# Nanobody mutations against an Enterococcus DUF960 protein

A loop tyrosine lies at the centre of the site on this target, a DUF960 domain-containing protein from Enterococcus. Hydrophobic strand residues flank it on one side and acidic loop residues on the other. Every structure and verdict on binding here is calculated, and none is measured.

Target sequence (possibly one domain of the protein): MAKEEKEMFQNKGQRYVTKGVMDSLPVEFQALCWNLIDQNVQKQLPLDYLQIFEFSTEKGNQKLVHRQEEPEERKEYLISPKLCLKSVSQKIWVIDSGEYQTMLLPEEY

Starting nanobody: QVQLQESGGGLVQAGGSLRLSCAASERIFRRYSMGWFRQAPGREREFLAQIQPFNDKTYYAESVKDRTTISRDNAKNTVYLEMNNLNADDTGIYFCAAGGLLRGRSVEDYDYWGQGTQVTVSS

Predicted starting complex, target first:
């Protein structure tokens, strides 16, 4: 049972993207990740400090899985080619560490 | 080079309380979930409590949740375990541990371990 909790991603404070993400993920997909987090904040859904985004290609379609561990949530999306023509297979983390929100590759942590 | 160091163990009377401290390096303290485990003689290491990074959420094993508190002091990079109403079954070695961002509560999910501190509960 949790005794004291902070709500995550409530303060858009300072948002950063690592060089690894800038080099590997189109800006349109970066914006999509931020927007999905912001939509969940707007819906007042409980957010984990770690938001996980998994981009993959299935049969020529761009897929995205957005998930978190606690509370456990998982949503799948098919991304329209109208958003971006590039195909991406990449895992992305977004972390709210209090003062910052950082989008990074898992291996950069 | 010591990344986690427990203190506060010793002999405690039944019905009493234990108050343990774990000093952590700043890097570990700021990045990882911190947890407490214990190991009674002849038994496997048992999860007791966890405090998560950034959101300060806490988690307790069902067997101890009603008498146990995990907390931390960010200025001292220190995590605390307080457990009340001790009995003989609480005797064992108590370990501080630090895990990664993905949250497990099993021994295998923790990468950093202290050396442990002995707690002995007398009747």

Numbering runs sequentially along each chain, with no antibody scheme. The central tyrosine is the target's Tyr49, which binder CDR2 and CDR3 both touch. Each variant mutates the reference, the best nanobody so far, and is compared with it.

## 1. K57R, L101I, L102F, D111E

This variant is predicted to bind far better and becomes the reference. In CDR3, binder Ile101 keeps leucine's backbone hydrogen bond to target Tyr49 and its contacts with Trp93, Ile95 and Tyr109, and adds Leu50. Binder Phe102 extends beyond target Glu69 to Leu50, Ile52 and Trp93, plausibly covering more hydrophobic surface.

Binder Arg57 in CDR2 gains salt bridges to target Glu5 and Glu70, and the unchanged Arg103 gains one to Glu69. Binder position 111 has no steady contact before or after. All four mutations carry forward, their separate effects unknown.

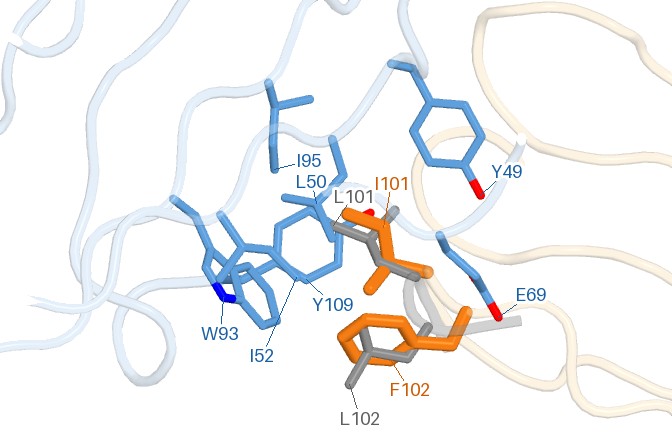
L101I and L102F beside target Tyr49, Leu50, Ile52 and Trp93, with old side chains gray, new ones orange and target residues blue. These views use one predicted model apiece and draw its polar contacts as dashes; some don't hold up in repeat predictions, and the text doesn't count them.

## 2. F54N, N55K, I101W, R103H

Predicted binding is far worse, and no reliable complex emerges. In the reference, binder Phe54 lies against target Tyr49, Ile95 and Ser97, Asn55 touches Met8 and Tyr49, and Arg103 pairs with Asp48, Glu69 and Glu70. Losing both the phenyl ring and a dependable positive charge could be costly, and tryptophan may crowd position 101.

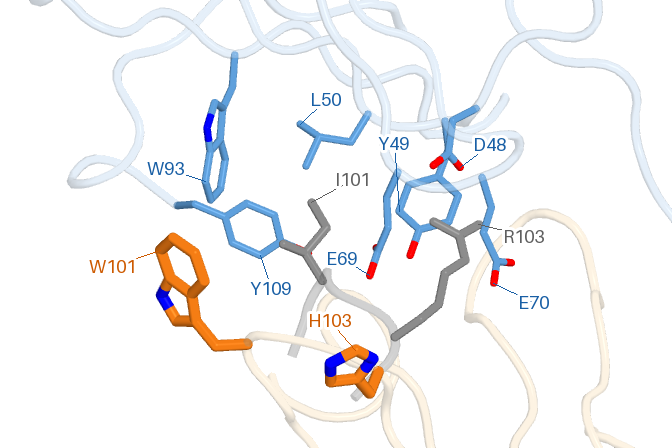
I101W and R103H laid onto the reference pose near target Asp48, Tyr49, Glu69 and Trp93.

## 3. R31E, N55S, I101F

The variant is predicted to bind far worse, and its placement is uncertain. Binder Arg31 in CDR1 hydrogen-bonds to Tyr109, the target's last residue, so glutamate would bring negative charge to an acidic chain end. Serine shortens binder position 55, while phenylalanine may be too bulky for Ile101's space.

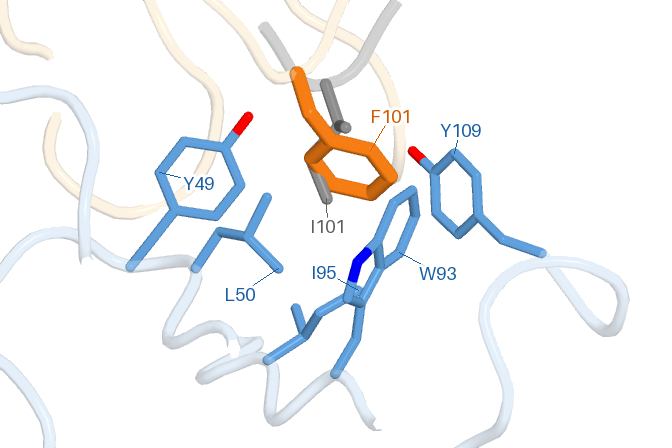
I101F with target Tyr49, Leu50, Trp93, Ile95 and Tyr109.

## 4. F54L, Y59F, I101V

These mutations are predicted to make binding far worse, leaving no trustworthy pose. Each removes something: the ring at binder position 54, the Tyr59 hydroxyl that can hydrogen-bond to target Glu70, and a methyl group at position 101. Together, these modest losses may loosen the fit.

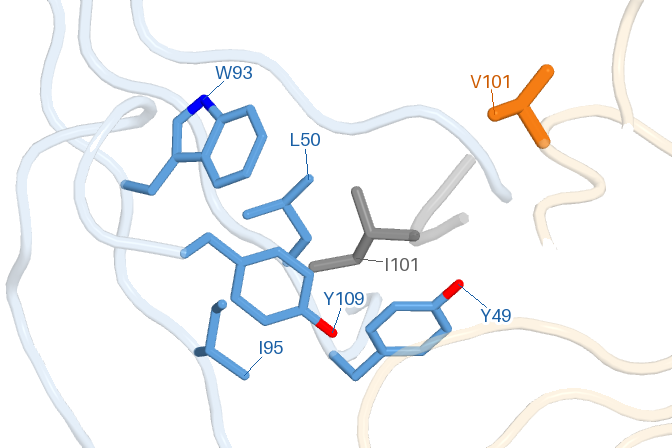
I101V overlaid on the reference pose among target Tyr49, Leu50, Trp93 and Ile95.

## 5. R31F, P53G

The pair is expected to bind far worse, and the complex is poorly defined. Phenylalanine cannot form the side-chain hydrogen bond from binder Arg31 to the backbone of target Tyr109. Glycine removes the binder proline that touches target Tyr49 and may also make CDR2 more flexible.

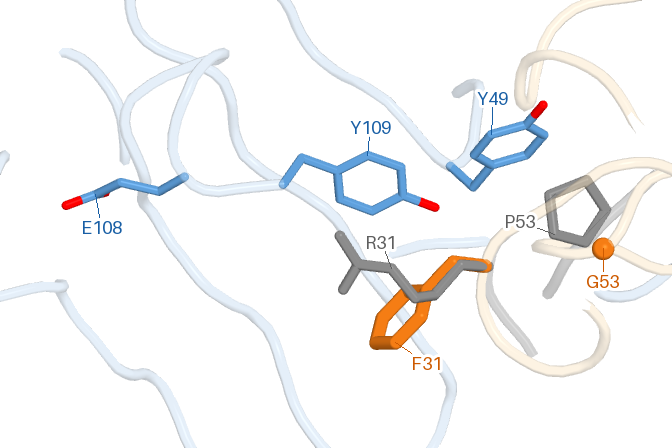
R31F and P53G placed on the reference pose near target Tyr49, Glu108 and Tyr109.

## 6. R31I, F54I, D56G

Computed binding is far worse, with no dependable structure. Isoleucine removes the polar group at binder position 31 and replaces the flat ring at 54 with a branched chain, which may sit poorly by target Tyr49. Binder Asp56 has no steady contact in this reference, so any effect of glycine may be on loop shape.

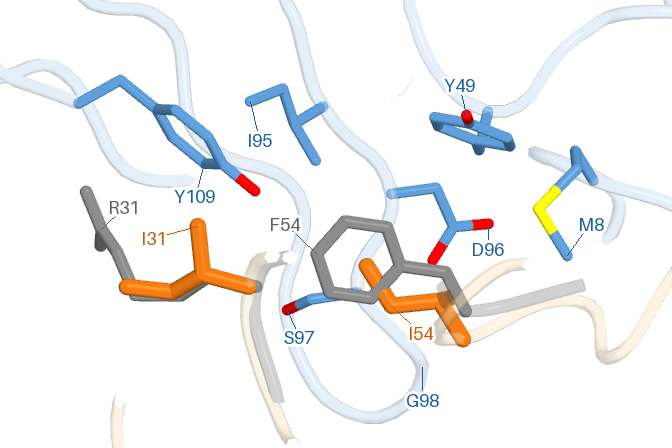
F54I and R31I laid onto the reference pose beside target Tyr49, Ile95, Ser97 and Tyr109.

## 7. D56V, R103W

This variant is predicted to bind far worse and cannot be placed reliably. Tryptophan puts a bulky neutral ring where binder Arg103 pairs with target Asp48, Glu69 and Glu70. That seems a likelier cause than valine at the non-contacting binder position 56, though neither is tested alone.

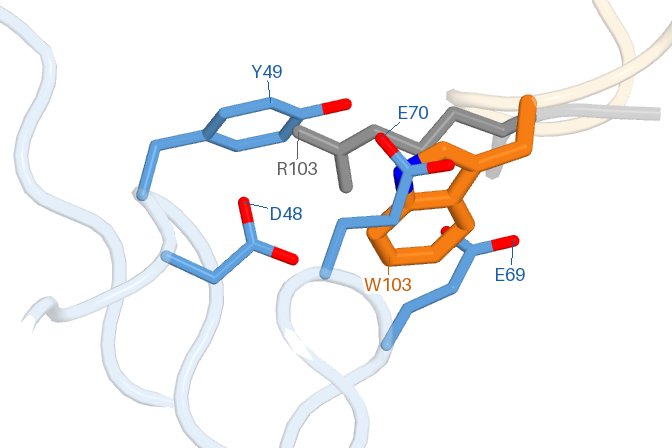
R103W overlaid on the reference pose with target Asp48, Tyr49, Glu69 and Glu70.

## 8. F54L, N55T

The prediction is for far worse binding and an unsettled pose. Leucine offers less flat surface than binder Phe54 to target Tyr49 and Ile95. Threonine branches close to the backbone and may suit this CDR2 turn less well than Asn55, which touches target Met8.

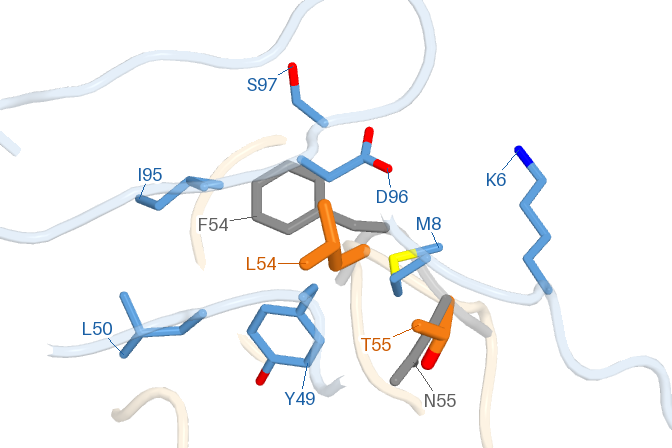
F54L and N55T set on the reference pose near target Met8, Tyr49, Ile95 and Ser97.

## 9. Y32K, Q52N, R57K, F102L

Binding is predicted to be far worse, and no convincing complex forms. Binder Tyr32 has no steady contact, and binder Gln52 only grazes target Tyr49. The other mutations restore starting residues, probably giving up Phe102's reach to target Leu50, Ile52 and Trp93 and weakening position 57's pairing with the glutamates.

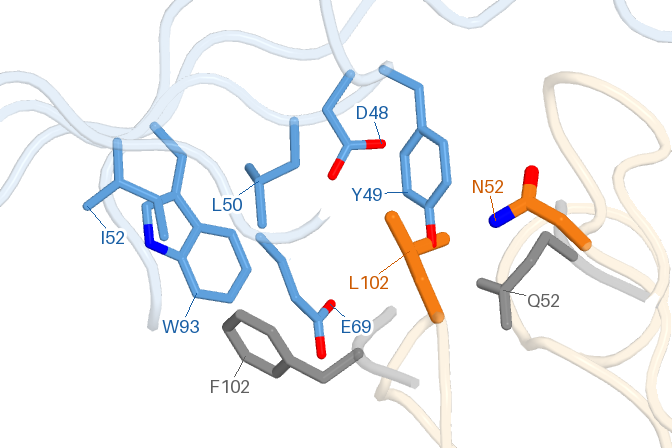
F102L and Q52N laid onto the reference pose by target Tyr49, Leu50, Ile52 and Trp93.

## 10. F54L, N55G, I101F, F102L

The variant is modelled to bind far worse, with its orientation unresolved. It takes the rings from binder positions 54 and 102, adds one at 101, and removes the side chain at 55. The patch around target Trp93 stays opposite hydrophobic residues, which suggests that their shape matters too.

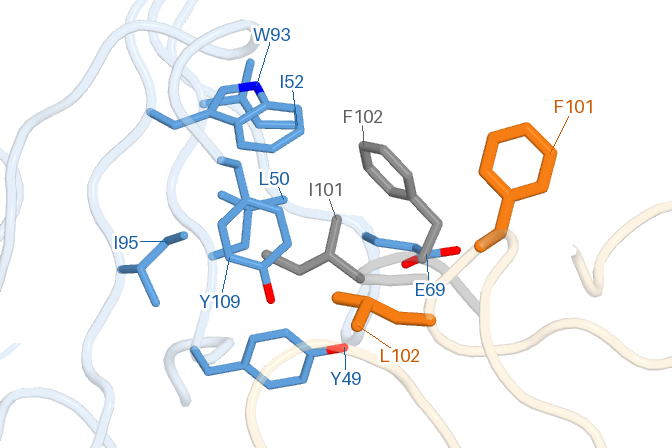
I101F and F102L overlaid on the reference pose near target Tyr49, Leu50, Ile52 and Trp93.

## 11. Y32R, F54Y

This pair is predicted to bind better, and both mutations enter the reference. Binder Tyr54 keeps the ring contacts with target Tyr49, Ile95 and Ser97 and adds a hydrogen bond to Tyr109. Binder Arg32, like the tyrosine it replaces, makes no steady contact. The new hydroxyl is the visible explanation, although extra positive charge near an acidic site could also help.

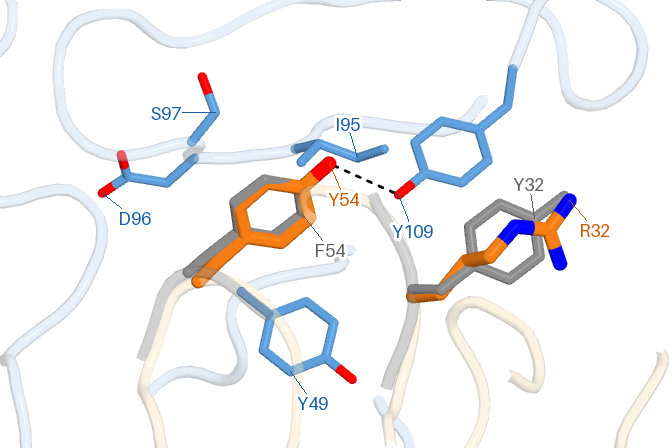
F54Y and Y32R with target Tyr49, Ile95, Ser97 and Tyr109.

## 12. N55D, F102L

Predicted binding becomes far worse. Binder Asp55 still touches target Met8 and Tyr49 but brings its negative charge close to Asp48. Binder Leu102 touches only target Glu69, losing Leu50, Ile52 and Trp93.

Elsewhere, binder Gln52 shifts its hydrogen bond from target Glu70 to Tyr49, Tyr59 gains contact with Glu70, and Arg103 loses its salt bridge there. Repulsion and uncovered hydrophobic surface may both contribute.

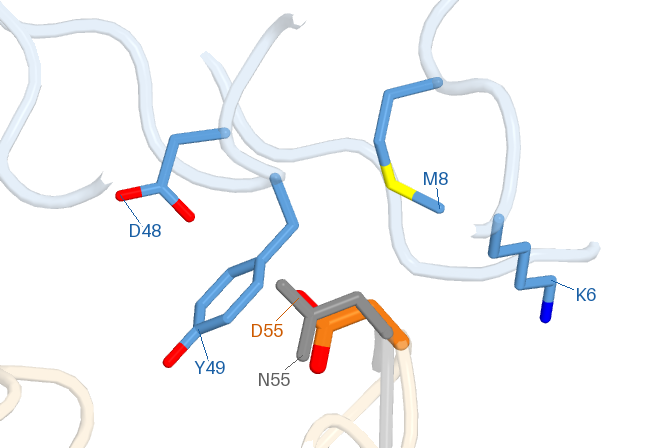
N55D beside target Lys6, Met8, Asp48 and Tyr49.

## 13. F102M, R103F

The variant is predicted to bind far worse and has no reliable pose. Flexible methionine may cover target Leu50, Ile52 and Trp93 less well than binder Phe102. Phenylalanine at binder position 103 could still lie against target Tyr49, but cannot form salt bridges with the surrounding acids.

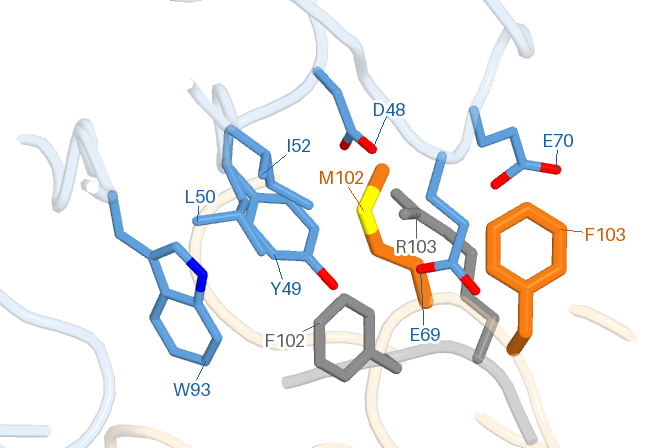
R103F and F102M laid onto the reference pose near target Asp48, Glu69, Glu70 and Trp93.

## 14. P53Y, Y54R, R57K, R103S

Far worse binding is predicted, and the complex is uncertain. Binder position 53 becomes much larger beside target Tyr49, while 54 trades its ring for a charged chain. Lysine keeps the charge at binder position 57, but serine at 103 is short and neutral. With so much disturbed, no single cause stands out.

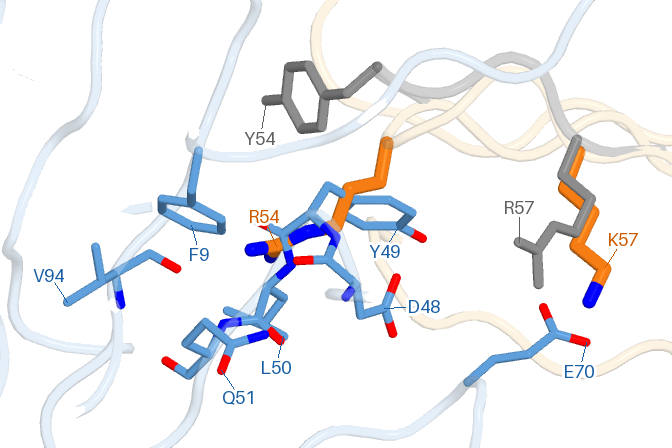
Y54R and R57K overlaid on the reference pose near target Asp48, Tyr49, Leu50 and Glu70.

## 15. R31L, D56G

This pair is expected to bind far worse. Binder Leu31 keeps arginine's backbone hydrogen bond and contact with target Tyr109. In the current reference, binder Asp56 forms a salt bridge with target Lys6, whereas glycine only brushes Glu4 and Glu5.

Binder Tyr54 loses its hydrogen bond to target Tyr109 and touches Met8, while Asn55 gains a backbone hydrogen bond to Lys6. CDR2 appears to shift, which may account for part of the loss.

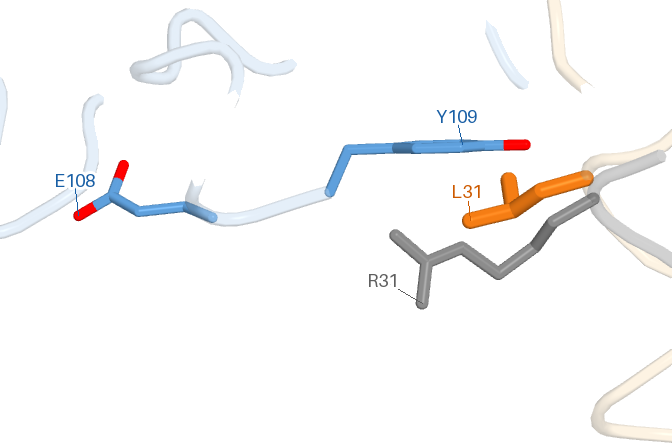
R31L beside target Glu108 and Tyr109.

## 16. D56G, R57E

The modelled binding is far worse, with no credible pose. Glycine again removes the binder carboxylate that pairs with target Lys6. Glutamate reverses the charge at binder position 57, probably turning attraction to target Glu5 and Glu70 into repulsion.

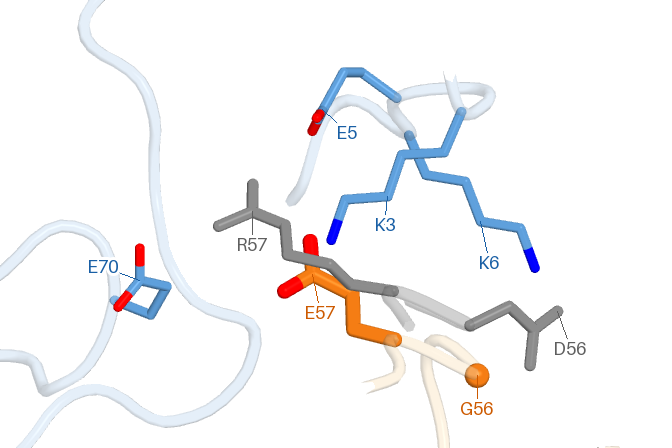
R57E and D56G with target Lys3, Glu5, Lys6 and Glu70.

## 17. Y54L, R57K, I101L

This variant is predicted to bind far worse. Binder Leu54 touches only target Tyr49, losing Ile95, Ser97 and the hydrogen bond to Tyr109. Binder Leu101 also loses target Ile95, and Lys57 pairs with Glu5 but not Glu70.

The losses extend to binder Gln52's hydrogen bond with target Glu70, Asn55's contact with Met8 and Arg103's salt bridge with Asp48. Similar side chains seem to leave a looser interface here.

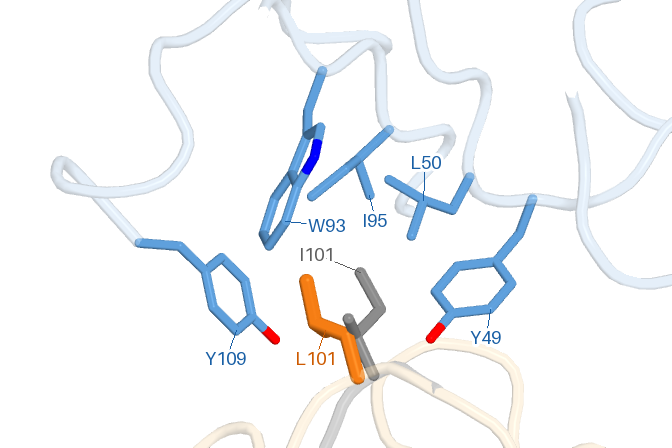
I101L among target Tyr49, Leu50, Trp93, Ile95 and Tyr109.

## 18. P53I, D56E, R103K

The variant is predicted to bind better, and all three mutations join the reference. Binder Ile53 touches target Tyr49 as proline does, while Glu56 loses the salt bridge to Lys6. Binder Lys103 keeps the salt bridges to target Asp48 and Glu69 and the backbone hydrogen bond to Glu69, but touches Glu70 without pairing with it. The contacts do not explain the gain, though they suggest that lysine supplies the charge this position needs.

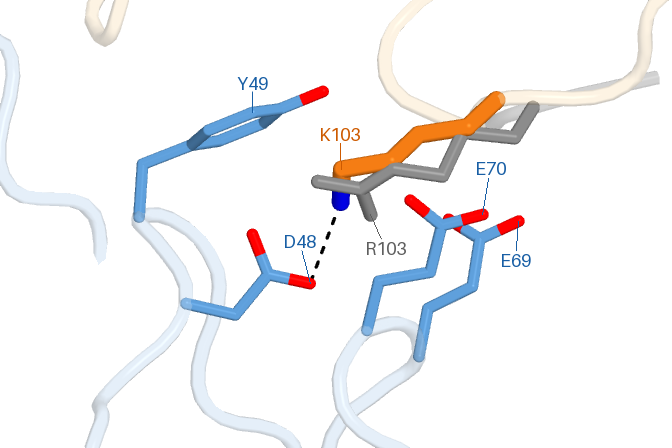
R103K with target Asp48, Tyr49, Glu69 and Glu70.

## 19. S33Y, R57F, G104L

Predicted binding is far worse, and the nanobody has no reliable placement. Binder Ser33 and Gly104 only lightly touch target Tyr49 and Glu69, respectively, and larger residues may not fit there. Phenylalanine at binder position 57 cannot keep the salt bridge to target Glu5.

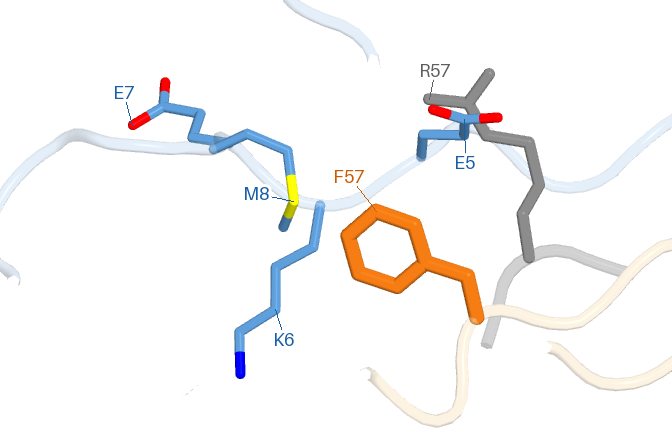
R57F beside target Glu5, Lys6, Glu7 and Met8.

## The final design and what the target favors

Variant 18 is the best overall. It is predicted to bind far better than the start, with a confidently modelled interface, and carries Y32R, P53I, F54Y, D56E, K57R, L101I, L102F, R103K and D111E.

Final nanobody: QVQLQESGGGLVQAGGSLRLSCAASERIFRRRSMGWFRQAPGREREFLAQIQIYNERTYYAESVKDRTTISRDNAKNTVYLEMNNLNADDTGIYFCAAGGIFKGRSVEDYEYWGQGTQVTVSS

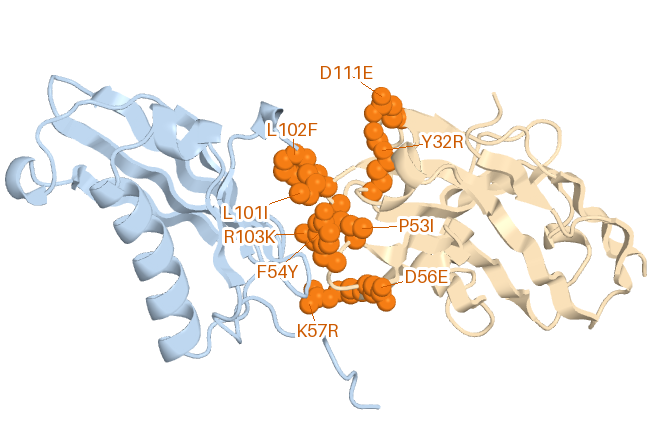
The final complex, with the target pale blue, the binder pale orange and side chains that differ from the start as orange spheres.

Every variant combines mutations, so the preferences at single positions are inferences. The predictions favor surrounding target Tyr49 and covering the hydrophobic strands beside it. Binder position 101 suits isoleucine, which spans target Leu50, Trp93, Ile95 and Tyr109 while its backbone bonds to Tyr49. Position 102 suits phenylalanine over target Leu50, Ile52 and Trp93. Position 54 suits an aromatic ring, preferably tyrosine, whose hydroxyl can reach target Tyr109.

Around this core, the predictions favor positive charge: lysine or arginine at binder position 103 for target Asp48 and Glu69, Arg57 for Glu5, and Arg105 for Glu70. They also favor keeping binder Arg31 against target Tyr109 and the neutral Asn55 against Met8.

The changes to avoid, judging by the variants predicted to bind worse, are losing the ring at binder position 54 or 102, putting one at 101, and removing the positive charge at 57 or 103. Acidic residues at 31 or 55, glycine at 53 or 56, and added bulk at 33 or 104 also appear only in disfavored variants.